# Side-chain substitutions in a minibinder against a PemK/MazF family toxin

The target was a type II toxin-antitoxin system PemK/MazF family toxin from Actinomycetota.

Target sequence: MIAGLGHGQVWWADMDKVRPVVVLTRSGIAERLSRVVIAPVTGVVRDIPTEIPIGTEAGVADGSVVNVDNVQLVPVDRLLGRAGTIPEERWTEVCAAVAHMMGCSRAVPTLAEGSSPMR

Starting binder sequence: SELENMFLDYLKLQAMVLAHPAQKLADKVEASGLGKEEKRRLKKEIFSGAIRSLQDSLEEFKRLIPGMDEEIVRKMEGYISKVKALRDAI

A model of the two together, with the target as the first chain:
Amino acid sequence: MIAGLGHGQVWWADMDKVRPVVVLTRSGIAERLSRVVIAPVTGVVRDIPTEIPIGTEAGVADGSVVNVDNVQLVPVDRLLGRAGTIPEERWTEVCAAVAHMMGCSRAVPTLAEGSSPMR
Amino acid sequence: SELENMFLDYLKLQAMVLAHPAQKLADKVEASGLGKEEKRRLKKEIFSGAIRSLQDSLEEFKRLIPGMDEEIVRKMEGYISKVKALRDAI
Repeated sequence: MIAGLGHGQVWWADMDKVRPVVVLTRSGIAERLSRVVIAPVTGVVRDIPTEIPIGTEAGVADGSVVNVDNVQLVPVDRLLGRAGTIPEERWTEVCAAVAHMMGCSRAVPTLAEGSSPMR
Repeated sequence: SELENMFLDYLKLQAMVLAHPAQKLADKVEASGLGKEEKRRLKKEIFSGAIRSLQDSLEEFKRLIPGMDEEIVRKMEGYISKVKALRDAI
């Protein structure tokens, strides 16, 4: 368990290699859980709507993107160390990308409606 | 309670997060050169993995909140059932 773990935090994570990830699991419950939902951060940009540009303001290299198309549920012991935080004013961009990725046609439609405000 | 509702919202998020990559992988299987029955078996197996993961989460949440409201538990089970329906439609 990681005390104070919450959404918007950027962590170095032990994936198939060490890479940054953004925690999506809500503050208030994330610190209690054995597994959390994350989106990986990558320098390989495809310029697609599910990628959110981030950089040193979030604790990662400029030119990085949050890859919302590749969200995963991972054990918390994969989180190695804090890298930074997505600025609060930009969190709605991440929420909108998740909602966009989860469109109604392939996922359970009622699941998308309650997860994020739209800009 | 508010905490129980937060876990419910989180189970709902997990269902979406697991179903999306499962559907993408199932689409790759469908596009492969595999035989019809092997495609069907693999697609069902992918969704079965997602369902087991959701069931594990539900059991963890019930341990974290002993005596969780049965209506909240039924709603969580409802989200898992929606993923089961995606599998069963295969």

All structures and binding outcomes described here were computational predictions, and none was measured experimentally.

## 1. D27Q and S57Y

The substitutions D27Q and S57Y gave a far poorer predicted binder, and the starting design remained the parent sequence. Binder S57, on helix 2, had hydrogen-bonded to target R35, whereas D27 on helix 1 had no stable partner. The variant could not be placed reliably on the target. A bulky tyrosine may have disrupted the serine's polar contact, although the two substitutions were not separated.

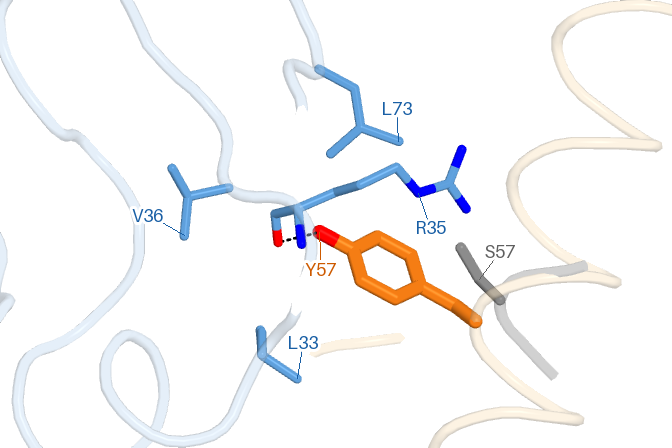
S57Y near target L33, R35, V36 and L73, with the old side chain gray, the new one orange and target residues blue. Here and below, any dashes link polar atoms that lie close in one sampled model; the discussion ignores those that don't recur across predictions.

## 2. L13I

L13I left the ranking about the same and was not retained. On helix 1, the leucine had grazed target V37, and the isoleucine made no persistent contact. Binder F7 also lost its packing against target L33, and binder Y10 its hydrogen bond to the backbone of target R35. Neither isomer appeared to contribute much here.

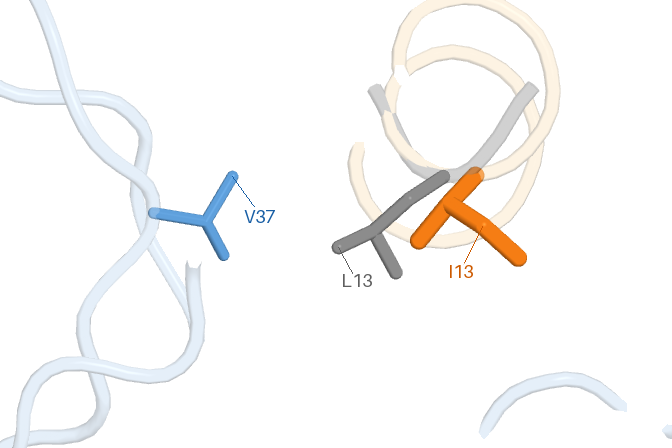
L13I beside target V37.

## 3. K12E and A15G

With K12E and A15G, predicted affinity was essentially unchanged, and the parent sequence was kept. Binder K12 had only brushed target A112 and E113, and the glutamate found no steady partner. Position 15 engaged the target with neither residue. Although the binding pose shifted, the charge reversal was tolerated, consistent with a peripheral site.

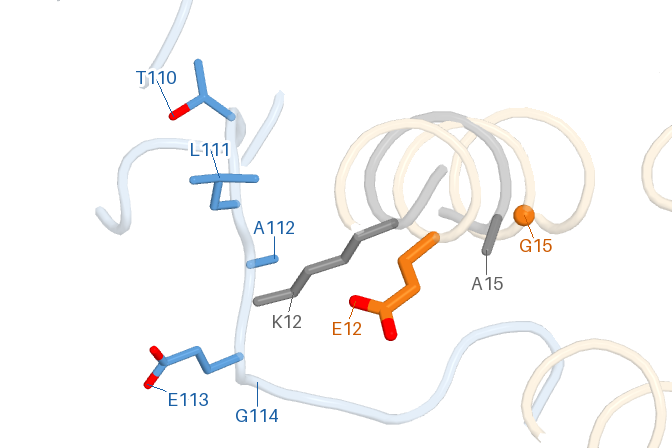
K12E and A15G with target residues T110 to G114.

## 4. Y10F

Y10F was expected to reduce affinity and was discarded. The tyrosine on helix 1 had rested against target T25, I29, L33 and V37, hydrogen-bonding to T25 and to the backbone of R35 and V37. With phenylalanine, no dependable binding mode emerged. Because only the hydroxyl was removed, this site probably required a polar group as well as nonpolar packing.

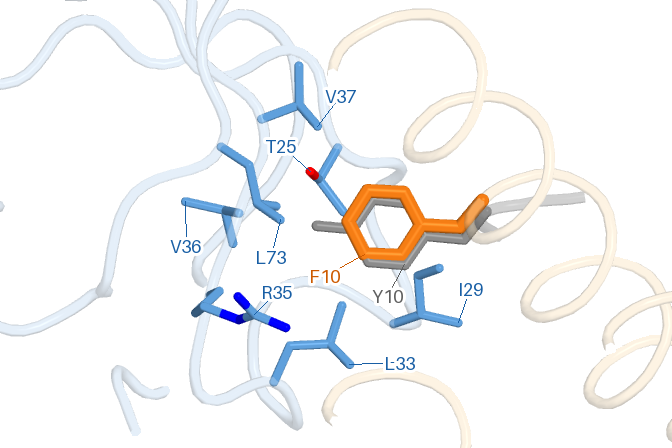
Y10F among target T25, I29, L33, R35 and V37.

## 5. A15Y

The A15Y variant ranked level with the parent sequence and was not adopted. Like alanine, tyrosine formed no lasting target contact, so its added surface seemed to go unused. Elsewhere, binder L13 gained packing against target V37, and binder E60 against target L33, without evident benefit.

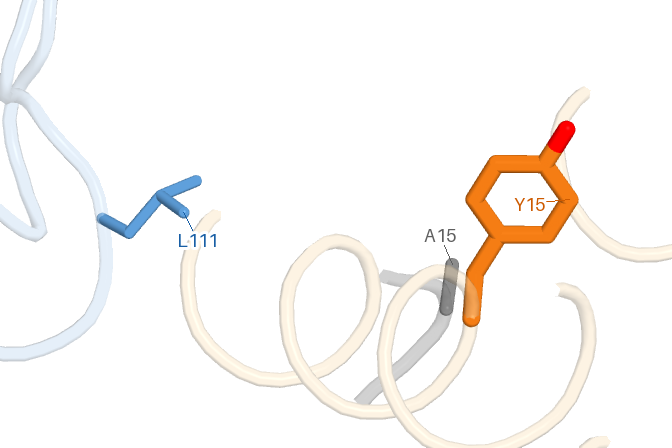
A15Y with target L111.

## 6. Q23N

Q23N made the modelled interaction much stronger, and the variant became the parent sequence. The glutamine on helix 1 had no stable target contact, while asparagine, one methylene shorter with the same amide, lightly touched target R106 and A107. Such marginal contacts did not explain so large a gain.

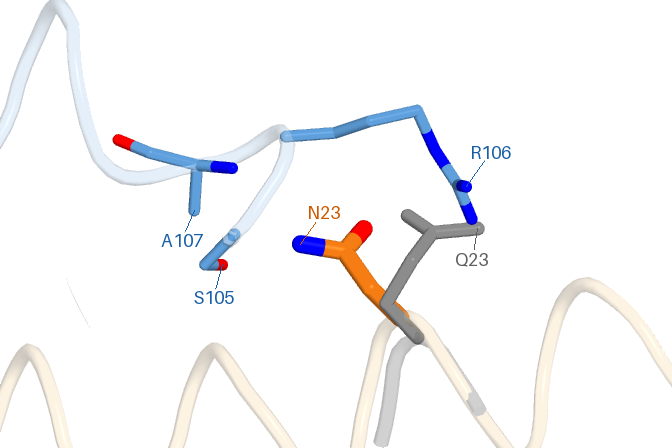
Q23N beside target S105, R106 and A107.

## 7. M6A

M6A ranked worse, so methionine stayed. Near the start of helix 1, its long side chain had lain against target R26 and I29, which alanine scarcely reached. The lost packing was the likely cause, and new contacts from binder K12, A19 and H20 to target L111, A107 and D69, respectively, did not compensate.

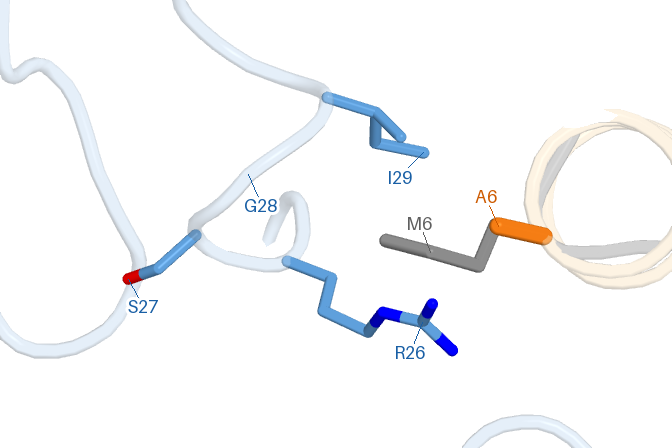
M6A against the target loop from R26 to I29.

## 8. F7A and M16G

Together, F7A and M16G were expected to reduce affinity sharply, and both were rejected. Binder F7 had covered target I29 and L33, and binder M16 had met target M102 and L111. The variant had no reliable placement. It lost hydrophobic side chains at two separate patches, and glycine may also have destabilized helix 1, but each substitution's share remained unknown.

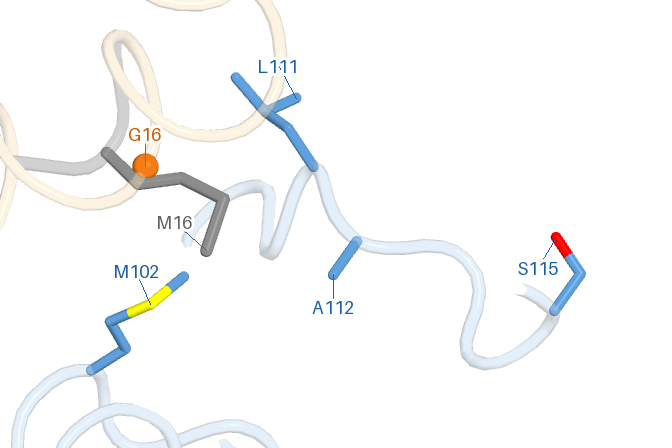
M16G near target M102, L111, A112 and S115.

## 9. L3A and K12H

The modelled interaction became far weaker with L3A and K12H, and the parent sequence stood. Binder L3 had packed against target R32, while binder K12 had skimmed target L111, A112 and E113. The variant's position on the target was uncertain. The tolerance of K12E in step 3 pointed toward the loss of leucine, although a penalty specific to histidine could not be excluded.

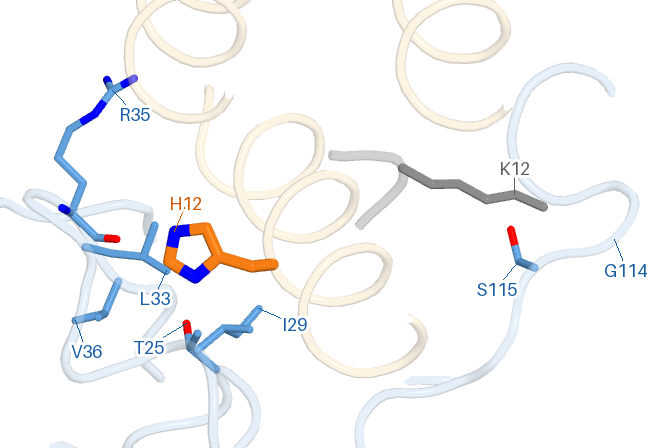
K12H, with the variant superimposed on the parent's pose, shown with target T25, I29, L33, R35, G114 and S115.

## 10. P21R

P21R produced a far better predicted binder and was carried forward. Proline had made no steady contact, whereas arginine lay against target Q72. Binder L13 also gained packing with target V37 and P117, as did binder N23 with target R106. Proline lacks the backbone NH needed for helical hydrogen bonding, so its removal may have let helix 1 sit better against the target.

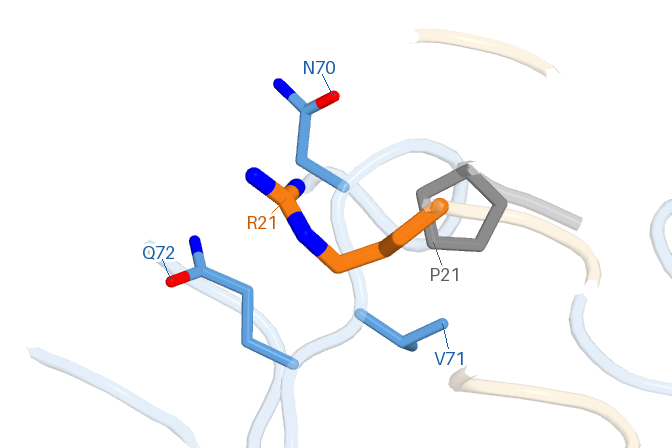
P21R beside target N70, V71 and Q72.

## 11. N23H and S53A

Combining N23H with S53A made little difference to the ranking, and neither was kept. In the parent sequence, binder N23 now packed against target R106 and hydrogen-bonded to its backbone, and histidine did the same. On helix 2, alanine lost the serine's side-chain hydrogen bond to target R35 but preserved the one from the binder backbone. Binder K82 gained a hydrogen bond to target T110. The largely conserved contacts probably accounted for the tolerance.

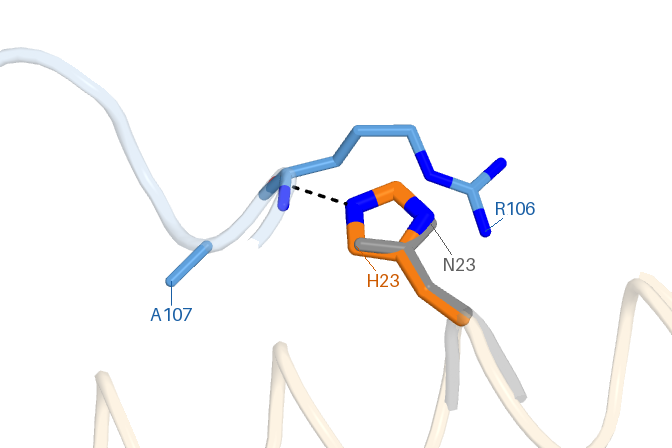
N23H with target R106 and A107.

## 12. Y10E and L13F

The pair Y10E and L13F was expected to enhance affinity, and both entered the parent sequence. Glutamate kept the hydrogen bond to target T25 and the packing against T25, I29 and L33, but gave up tyrosine's contacts with R35 and V37. At binder position 13, leucine had contacted target V37 and P117, whereas phenylalanine reached a hydrophobic cluster of target L24, V37 and V98. Binder V17 also gained packing against V37.

Plausibly, the ring filled this cluster better than leucine or isoleucine, while glutamate supplied the polar group missing in step 4. Neither substitution was tested alone, so the gain belonged to the pair.

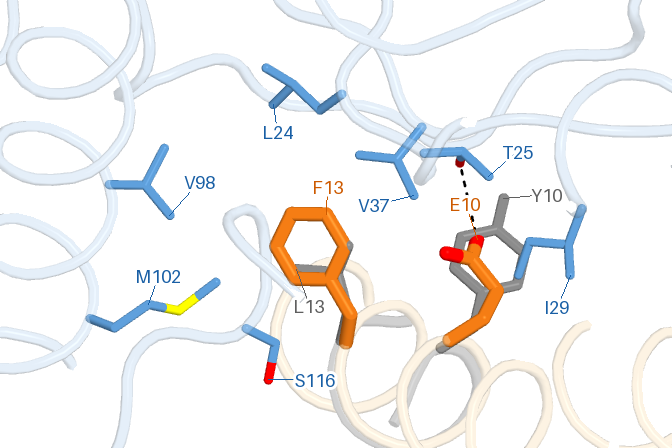
Y10E and L13F among target L24, T25, I29, V37 and V98.

## 13. L11F

L11F yielded neither a better nor a poorer predicted binder and was set aside. Neither side chain held a target contact, suggesting that position 11 lay off the binding face of helix 1. Binder F7 picked up packing against target R32, while binder E60 lost its packing against target L33.

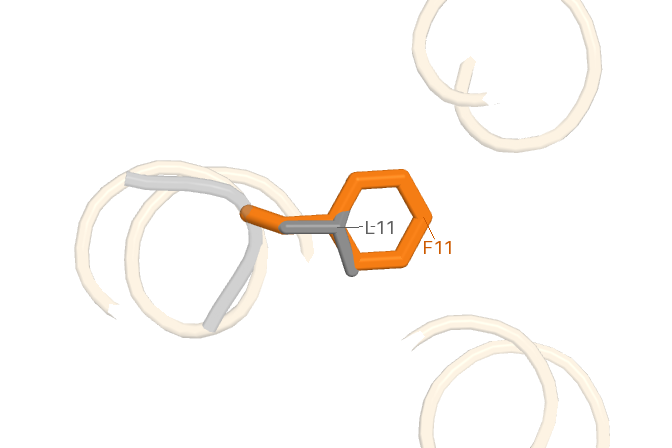
L11F, with no target residue near enough to be drawn.

## 14. M6L

After M6L, the modelled interaction was about as strong as before, and methionine was retained. Leucine preserved the packing against target R26 and I29, losing only that with G28. Compared with alanine in step 7, this suggested that the site needed hydrophobic bulk more than methionine itself.

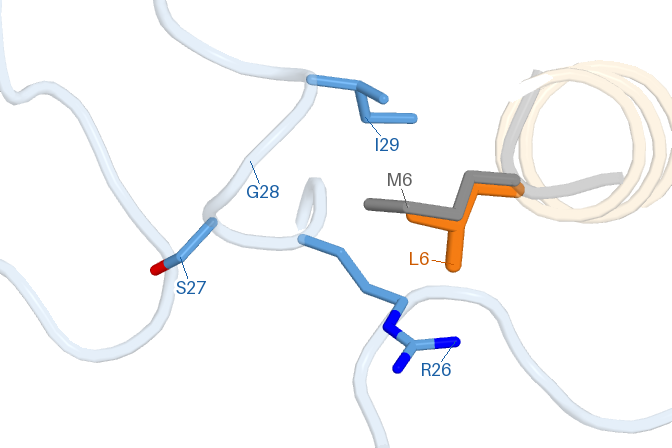
M6L against target R26, S27, G28 and I29.

## 15. R21G and L64S

The variant carrying R21G and L64S ranked about the same and did not replace the parent sequence. Glycine lost the contact with target Q72, and serine on helix 2 only grazed target R32, where leucine had packed. Binder F7 and K12 gained packing with target R32 and A112, respectively, and binder E10 lost it with target L33. Since arginine appeared dispensable, the gain in step 10 more likely came from removing proline.

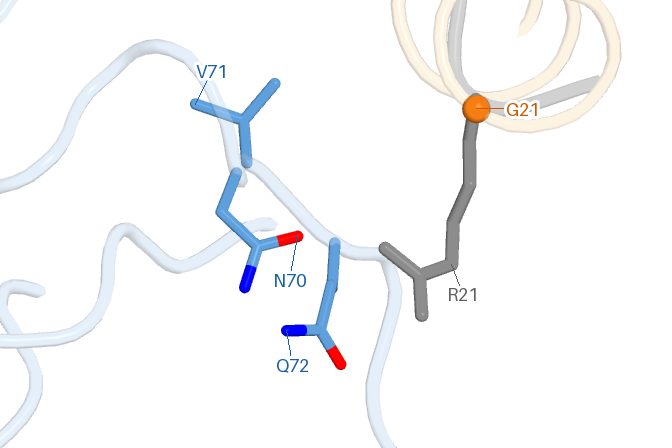
R21G near target N70, V71 and Q72.

## 16. D9K and Q14I

D9K and Q14I had no appreciable effect on predicted affinity and were not carried forward. Binder D9 had lightly touched target R26, and lysine placed a like charge near that arginine. At position 14, isoleucine packed against target L73 as glutamine had. Binder E10 again lost its packing with target L33. Any repulsion was apparently small or offset by the other substitution.

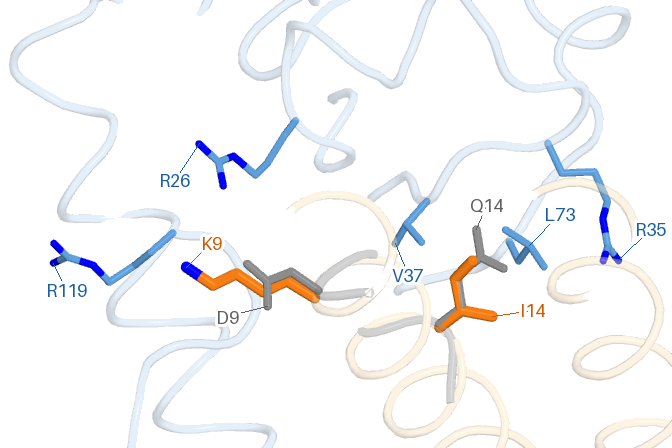
Q14I and D9K with target R26, R35, V37, L73 and R119.

## 17. L11F and N23A

Pairing L11F with N23A left the ranking much as it was, and the parent sequence was kept. Position 11 again made no steady contact. Binder N23 by now only brushed target R106 and A107, and alanine brushed A107 alone. The changes at binder F7 and E60 seen in step 13 recurred, and binder K12 gained packing with target A112 and a hydrogen bond to the backbone of target E113.

With histidine and alanine both tolerated, albeit in double variants, the gain in step 6 may have reflected the removal of glutamine more than any particular contact of asparagine.

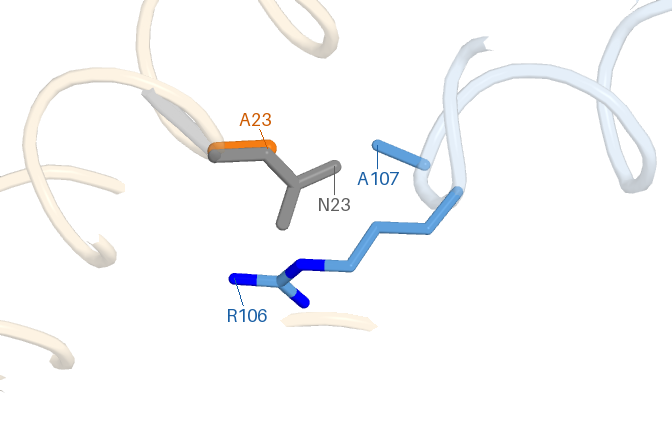
N23A beside target R106 and A107.

## The resulting design and the target's preferences

The best design came from step 12. It carried Y10E, L13F, P21R and Q23N, ranked far better than the starting design and had a confidently predicted interface.

Final binder sequence: SELENMFLDELKFQAMVLAHRANKLADKVEASGLGKEEKRRLKKEIFSGAIRSLQDSLEEFKRLIPGMDEEIVRKMEGYISKVKALRDAI

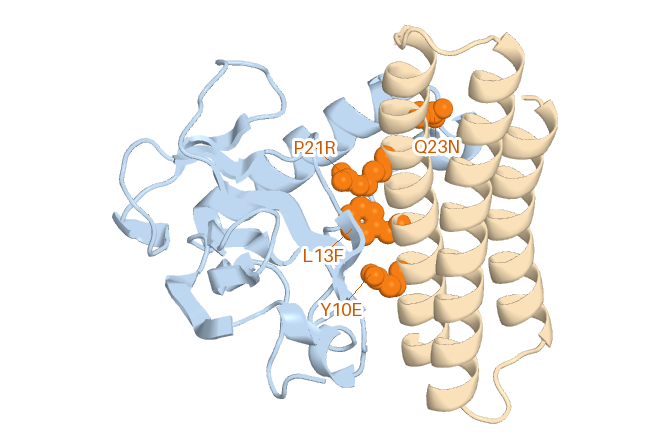
The final complex, with the target pale blue, the binder pale orange and side chains that differ from the start as orange spheres.

The predictions favored a largely hydrophobic face on helix 1. Binder M6 and F7 covered the target loop around I29, with leucine also serving at position 6. Binder F13 met target L24, V37 and V98, while binder M16, V17 and L18 together covered target V37, V71 to L73, M102 and L111. Within this face, position 10 appeared to need a side chain able to hydrogen-bond to target T25, as tyrosine and glutamate did.

Polar contacts bordered that face, although none was tested in isolation. Binder H20 and K24 engaged target D69, and binder D27 formed a salt bridge with target R106. From helix 2, S53 and S57 hydrogen-bonded to target R35 and E60 to target S34, while F61 and L64 added packing against target L33 and R32. Binder L86 on helix 3 rested against target A107 and V108.

The predictions disfavored proline at binder position 21, glutamine at 23, alanine at 6 and phenylalanine at 10. They also weighed heavily against the pairs F7A with M16G, L3A with K12H, and D27Q with S57Y. Aromatic rings at positions 11 and 15 brought no benefit, so the predictions favored reserving bulk for positions that faced the target's hydrophobic patches.